The binder, an antibody Fv, covered a surface of the putative steroid delta-isomerase from Nitrospira made up of a proline- and glycine-containing loop, neighbouring strands, and helices carrying both polar and hydrophobic side chains. All structures and binding outcomes here were computed, and none came from an assay.

Target: MTSENIPTVVAGYFTAIGEKDPDAWVACFAEQGTSYEPGAPAPLRGHVVLRQFLVEVLGAFEKIAMTQDHVFQSGNRVAVKFTGRGTGKNGRQVLFEGIDVFEINQAGKIQTMWGYWNPAALMAQLQA

Starting design: VH: QVQLVQSGAEVKKPGASVKVSCKASGYDFISASIHWVRQAPGQGLEWMGRITPYTGITKYAPRLQDRVTMTRDTSTSTVYMELSSLRSEDTAVYYCARPLGFLNGAFDYWGQGTTVTVSS VL: DVVMTQSPLSLPVTLGQPASISCKSSQSVVNIFGVTFLNWFQQRPGQSPRRLIYEASNRASGVPDRFSGSGSGTDFTLKISRVEAEDVGVYYCMQSLEEPYTFGQGTRLEIK

In silico complex, binder last:
């Protein structure tokens, strides 16, 4: 078991995804927080862009649950190996995994996130 | 089932405007951007722009940004594309298209197309 | 704007024979993660475009396995291993890394 105390903001990040709550999700980020997503052409900066991104990702799912399989922290950086499970709007079962790396600022908010996951593999499960 | 259903064909004179609708169904309307792509007779495809229904934020191709306006009505799940100051070269079939939101540009659904003819 | 150049523009093919279409971009269409924003679409006569390939090499749902995509960076290829009558139409590559999204000129595939 490598699961240790997960920083509250990081736990909130994953909980918001599973609850399909984009407002709670963006609240985990600093106002000018940035997310680097492999399926996005450019970094997602600020709450408006971040919220839109999650709304669009969640739109492909009927249900989604996120599990944090391993959490590693060094200073203000947190790396999380996650598994996502759920049902797509296409009726199919979905299983995907990846690593999210977080930089937490002094206010306890996510300043920067880097997502490492495979958009093509997820697309293959969620396309009609 | 996801569907994008567009308004019918239009015939316009130069200098007029046209407004094409795209009604979405089978998914949560606010959860995907809607893009517009046009195709002049015998020609290739040209991206015109997009609208994000959740926020109403738009981005237009620079060549068209002075003449194109995209809007949405969330209560009817409909996006509109308006092109003003029409010229004969705007004669084209106009398509709306939807990507999945986690892989940019992966247009998995397209409307049936709306023919706009601009003639004097 | 990123310029997408297809060749050939006209591709007459005998039924059952392979076909190959080249698409070249004026700059890389790969993001910092190594994800390639190159898509292929098929437009059959009188129809809307449909997605064939996403992320350079992944077949969309319902696309026969005789279609394959390959390439990286700026050079991409769509192949049809054995052309069938239903493959008649125009094929477009499109980059979606930078707005405005840009398409190649299209390749018209015809049966000889």

H: and L: mark the binder's heavy and light chains, each numbered sequentially. Target residues have no prefix, and "the reference" means the best design so far.

## Round 1: H:N104L + L:F33I + L:Y54W

H:N104 had a backbone hydrogen bond to G39 and touched P41. L:F33 lay against Y36, E37, P38 and Y116, and L:Y54 against A120 and M123. Taken together, the mutations were predicted to make binding far weaker than the reference's. No reliable pose emerged, and no single mutation could be blamed.

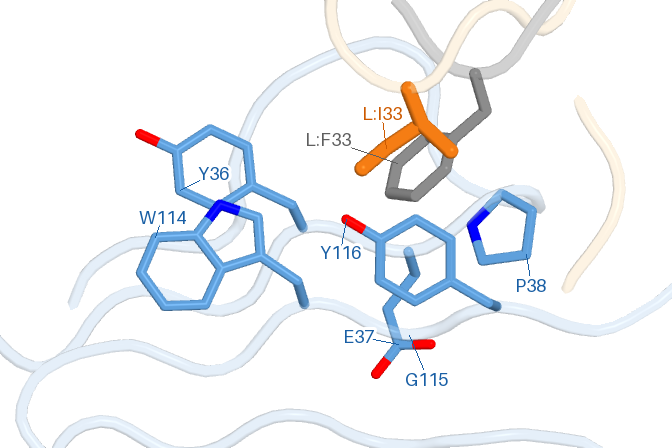
L:F33I beside Y36, E37, P38 and Y116, with the old side chain gray, the new one orange and target residues blue. Only one of the repeated predictions is pictured each time, with dashes for its possible hydrogen bonds; only those that persist from model to model count as bonds in the text.

## Round 2: H:F102V

H:F102, in CDR-H3, sat against W117, L122, M123 and L126. After the change to valine, the modelled hold was much looser than the reference's. The pose was uncertain, but valine was probably too short to cover this hydrophobic patch.

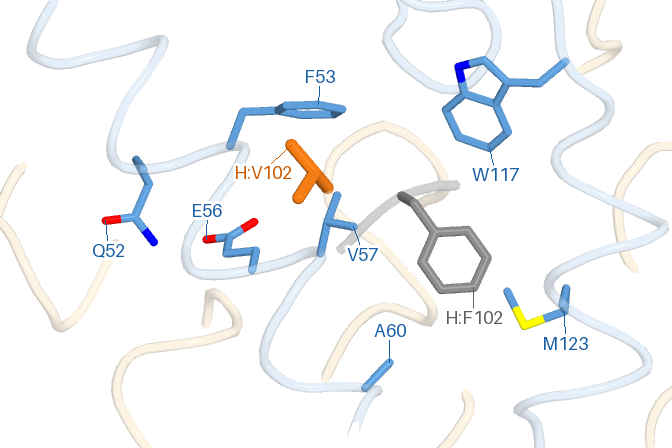
H:F102V overlaid on the earlier pose, near F53, V57, W117 and M123.

## Round 3: H:L100I + H:F102G + L:N31R

H:L100 touched M123 alongside H:F102, while L:N31 hydrogen-bonded to the backbone of P38 and A40. With these mutations, predicted affinity fell steeply, and the binder could not be placed confidently. Given round 2, losing the phenyl ring may have been enough.

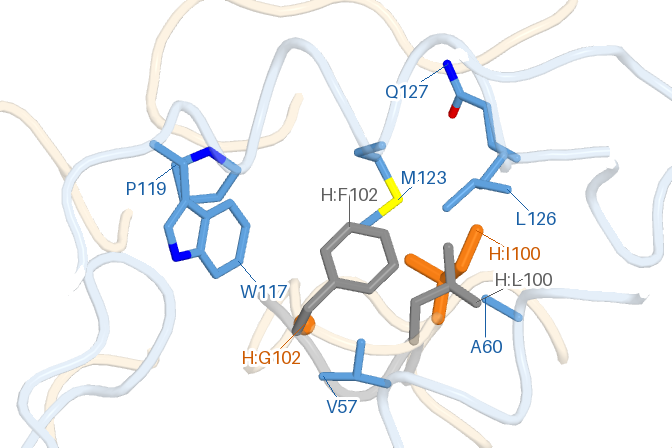
H:F102G and H:L100I overlaid on the earlier pose, near W117, M123 and L126.

## Round 4: H:Y54N

H:Y54, in CDR-H2, rested on R51, Q52 and V55. Taken alone, the asparagine variant was expected to bind far less tightly than the reference. Its geometry was unresolved, but a small amide presumably could not replace a broad ring lying along a helix.

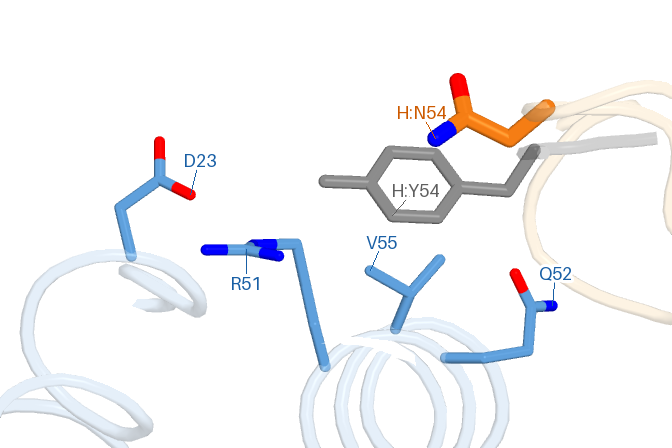
H:Y54N overlaid on the earlier pose, near R51, Q52 and V55.

## Round 5: L:N58E

L:N58, in CDR-L2, only grazed A120. After the mutation, the binder was predicted to hold about as tightly as the reference, which stayed. Glutamate packed against A120 and L:Y54 gained a hydrogen bond to Q127, but L:Y54 lost its bond to A120 and H:L103 left P119. These shifts may have cancelled out.

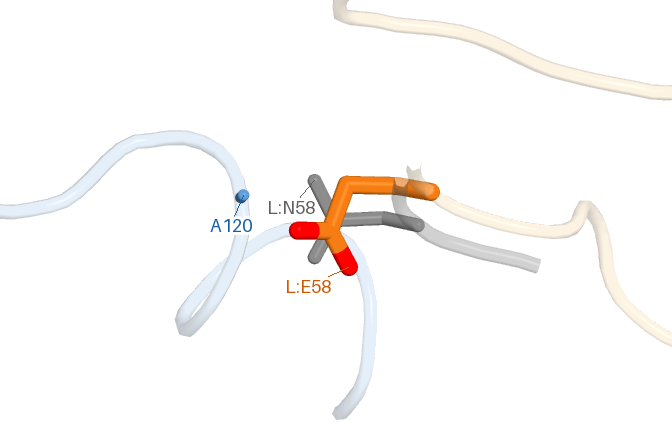
L:N58E beside A120.

## Round 6: L:I32Y

L:I32, in CDR-L1, leaned on Y36. With tyrosine there, computed affinity held steady, and the mutation was not kept. The ring retained Y36 and reached A42 and P43, and the residue hydrogen-bonded to the E37 backbone. Hydrogen bonds from L:E55 to A120 and L:S61 to Q127 disappeared, possibly offsetting the gain.

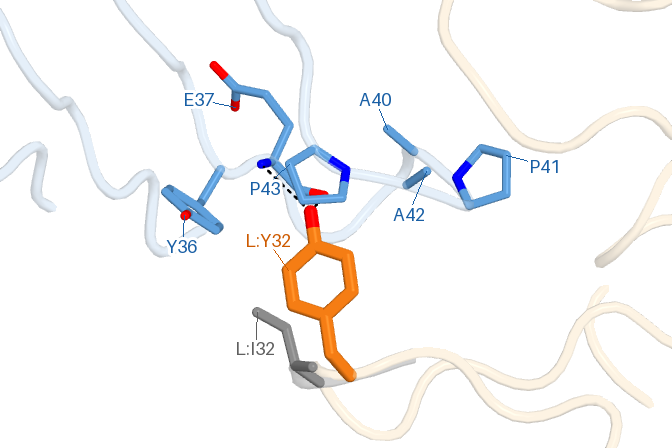
L:I32Y beside Y36, E37, A42 and P43.

## Round 7: H:N104S

H:N104, in CDR-H3, touched P41 and bonded backbone to backbone with G39. On its own, the serine variant was predicted to bind more tightly, and it became the reference. Both contacts persisted while H:L103 lost P119, so the contacts did not explain the gain. A smaller polar side chain may simply have fitted the loop more easily.

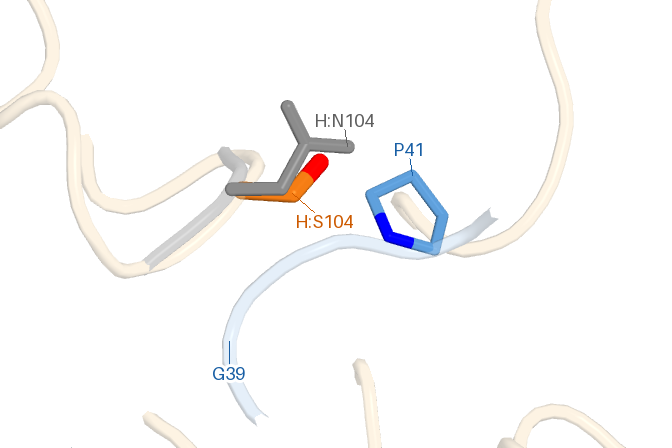
H:N104S beside G39 and P41.

## Round 8: H:S31K + H:T52Y + L:A60Q

H:S31 skimmed V55, E56 and G59, H:T52 packed against Q52, and L:A60 just reached Q127. After these mutations, the modelled hold was far looser than the reference's, with no dependable pose. Every side chain grew, so crowding was plausible, though its source could not be identified.

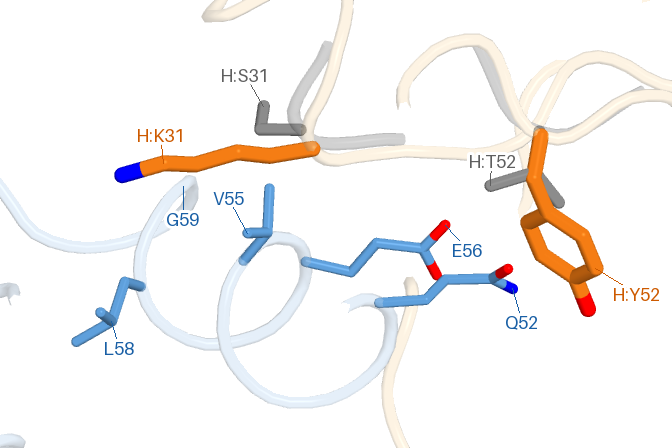
H:T52Y and H:S31K overlaid on the earlier pose, near Q52, V55, E56 and G59.

## Round 9: L:F37Y

L:F37, in CDR-L1, covered G39, A40 and P41. With a hydroxyl added, predicted affinity dropped sharply. Tyrosine hydrogen-bonded to the backbone of P38, G39 and A40, but H:S104 lost its bond to G39, H:F102 left L126 and L:Y54 left M123. The hydroxyl probably competed with CDR-H3 for the loop: a new hydrogen bond can cost an existing one.

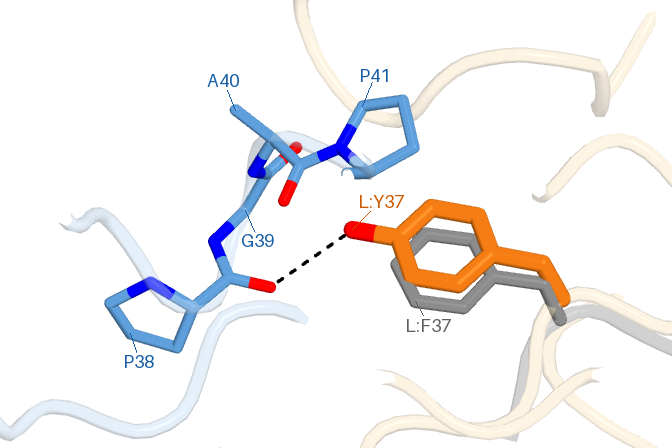
L:F37Y beside P38, G39, A40 and P41.

## Round 10: L:Y54K

The framework residue L:Y54 lay on A120 and M123. Taken alone, the lysine variant was expected to bind much less tightly than the reference. Lysine scarcely reached A120, H:F102 shifted from L122 and L126 toward E56 and V57, and H:S33 lost its bond to E56. A flexible, charged side chain seemed a poor substitute for a ring on this nonpolar surface.

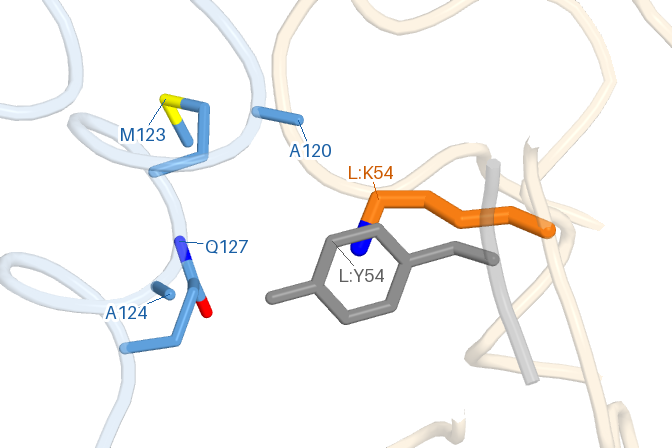
L:Y54K beside A120, M123, A124 and Q127.

## Round 11: H:Y109I

H:Y109, at the end of CDR-H3, brushed A128. After the swap, the computed hold was about as tight as before, so the reference stood. Isoleucine made no lasting target contact, although H:L103 regained P119. This edge position probably contributed little.

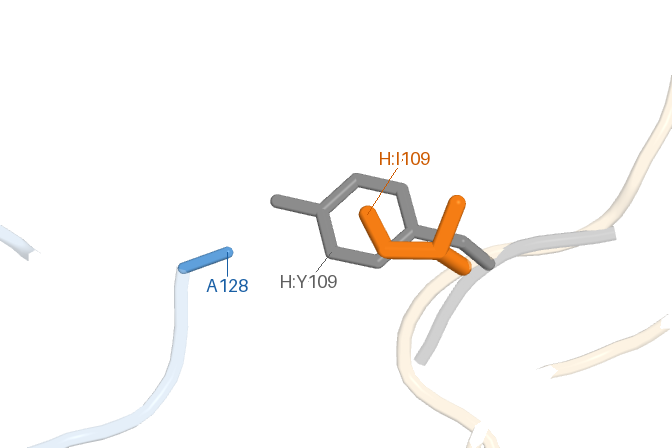
H:Y109I near A128.

## Round 12: H:P99A

H:P99, at the base of CDR-H3, had no stable contact with the target. With alanine there, predicted affinity rose, and the mutation joined H:N104S in the reference.

Alanine made no steady contact either, but its neighbours changed partners. The H:G101 backbone bonded to E56 as H:S33 let go of it, H:F102 gained F53 and E56 while leaving L122, and H:L100 left M123. Removing proline's backbone constraint likely let the loop settle differently.

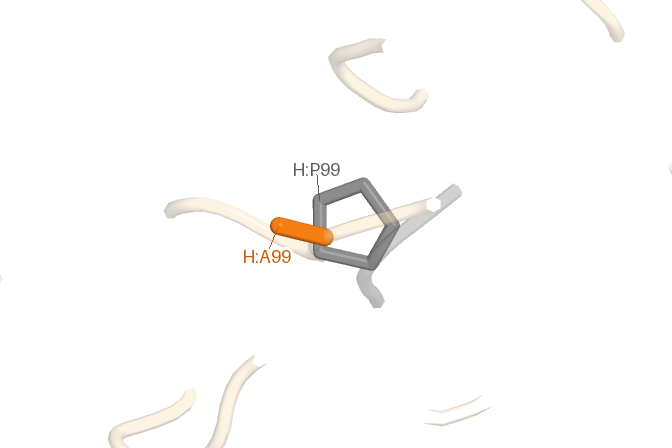
H:P99A, with no target residue close enough to be drawn.

## Round 13: H:Y54D

H:Y54 still lay across R51, Q52 and V55. On its own, the aspartate mutation was predicted to weaken binding greatly, and no trustworthy pose was found. As with asparagine, the likely cost was the missing ring, for which a negative charge near R51 apparently did not compensate.

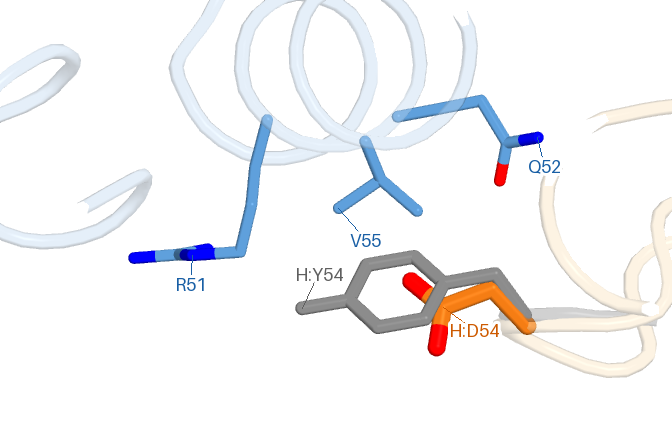
H:Y54D overlaid on the earlier pose, near R51, Q52 and V55.

## Round 14: H:G101I

H:G101 bonded to E56 through its backbone. After the change to isoleucine, the modelled hold was looser than the reference's. The side chain packed against F53 and E56, but the hydrogen bond vanished. H:F102 moved from those residues back to W117 and L122, and H:L103 lost W117. In this background, isoleucine seemed to displace its aromatic neighbour.

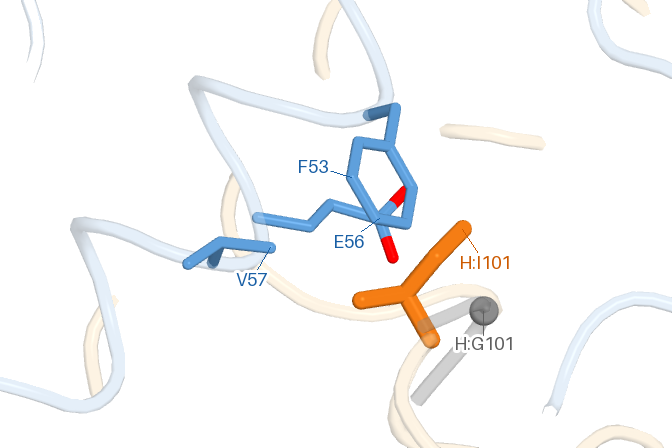
H:G101I beside F53, E56 and V57.

## Round 15: H:T52I + H:G101I + H:G105L

H:T52 touched Q52, H:G101 bonded to E56, and H:G105 hardly reached M123. With all three mutations, predicted affinity rose, making this the new reference.

H:I52 stayed on Q52, H:I101 kept the backbone bond this time, and H:L105 packed against M123. H:D28 gained a salt bridge to K89, H:S31 met V55 and H:T55 met Q52, while H:F102 left V57, A60 and L126. Since H:G101I alone had been unfavourable, one or both partners probably accommodated or outweighed it.

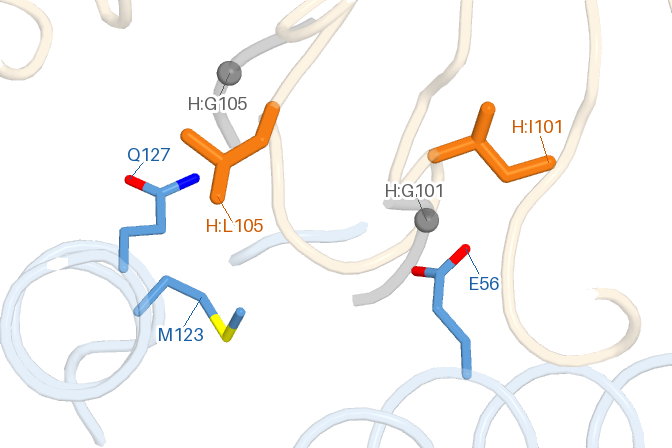
H:G101I and H:G105L beside E56, M123 and Q127.

## The resulting design and what the target favoured

The best design came from round 15 and carried H:T52I + H:P99A + H:G101I + H:N104S + H:G105L, with the light chain unchanged. It was predicted to bind far better than the start, through a confidently modelled interface.

Final design: VH: QVQLVQSGAEVKKPGASVKVSCKASGYDFISASIHWVRQAPGQGLEWMGRIIPYTGITKYAPRLQDRVTMTRDTSTSTVYMELSSLRSEDTAVYYCARALIFLSLAFDYWGQGTTVTVSS VL: DVVMTQSPLSLPVTLGQPASISCKSSQSVVNIFGVTFLNWFQQRPGQSPRRLIYEASNRASGVPDRFSGSGSGTDFTLKISRVEAEDVGVYYCMQSLEEPYTFGQGTRLEIK

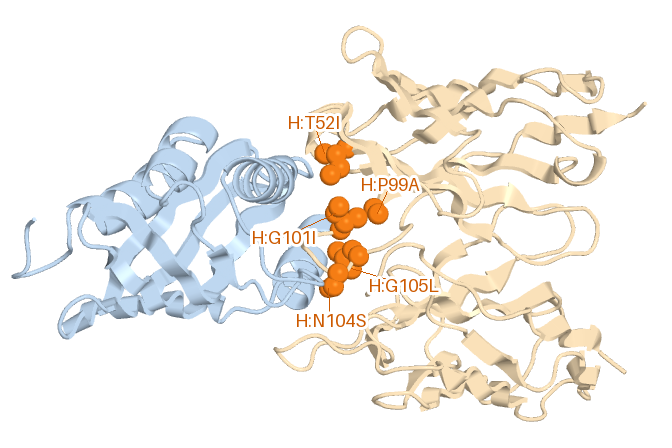
The final complex, with the target pale blue, the binder pale orange and side chains that differ from the start as orange spheres.

The predictions favoured a CDR-H3 whose backbone hydrogen-bonded to G39, A40 and E56 while its hydrophobic side chains covered the surrounding surface. H:F102 ended up against L44, V49 and F53, H:L103 against V57, W117, P119 and M123, and H:L100 and H:L105 against M123. Alanine was preferred to proline at H:99, and serine to asparagine at H:104. Isoleucine at H:101 was favoured only in company with H:I52 and H:L105.

Around that loop, the models favoured aromatic rings: H:Y54 on R51, Q52 and V55, L:Y54 on A120, and L:F37, without a hydroxyl, on G39 to P41. L:F33 and the hydrogen-bonding L:N31 also held the target's loop, though neither was tested alone. The predictions argued against shrinking H:F102 or H:Y54, putting lysine at L:54, or adding polar groups that compete for backbone already paired with CDR-H3.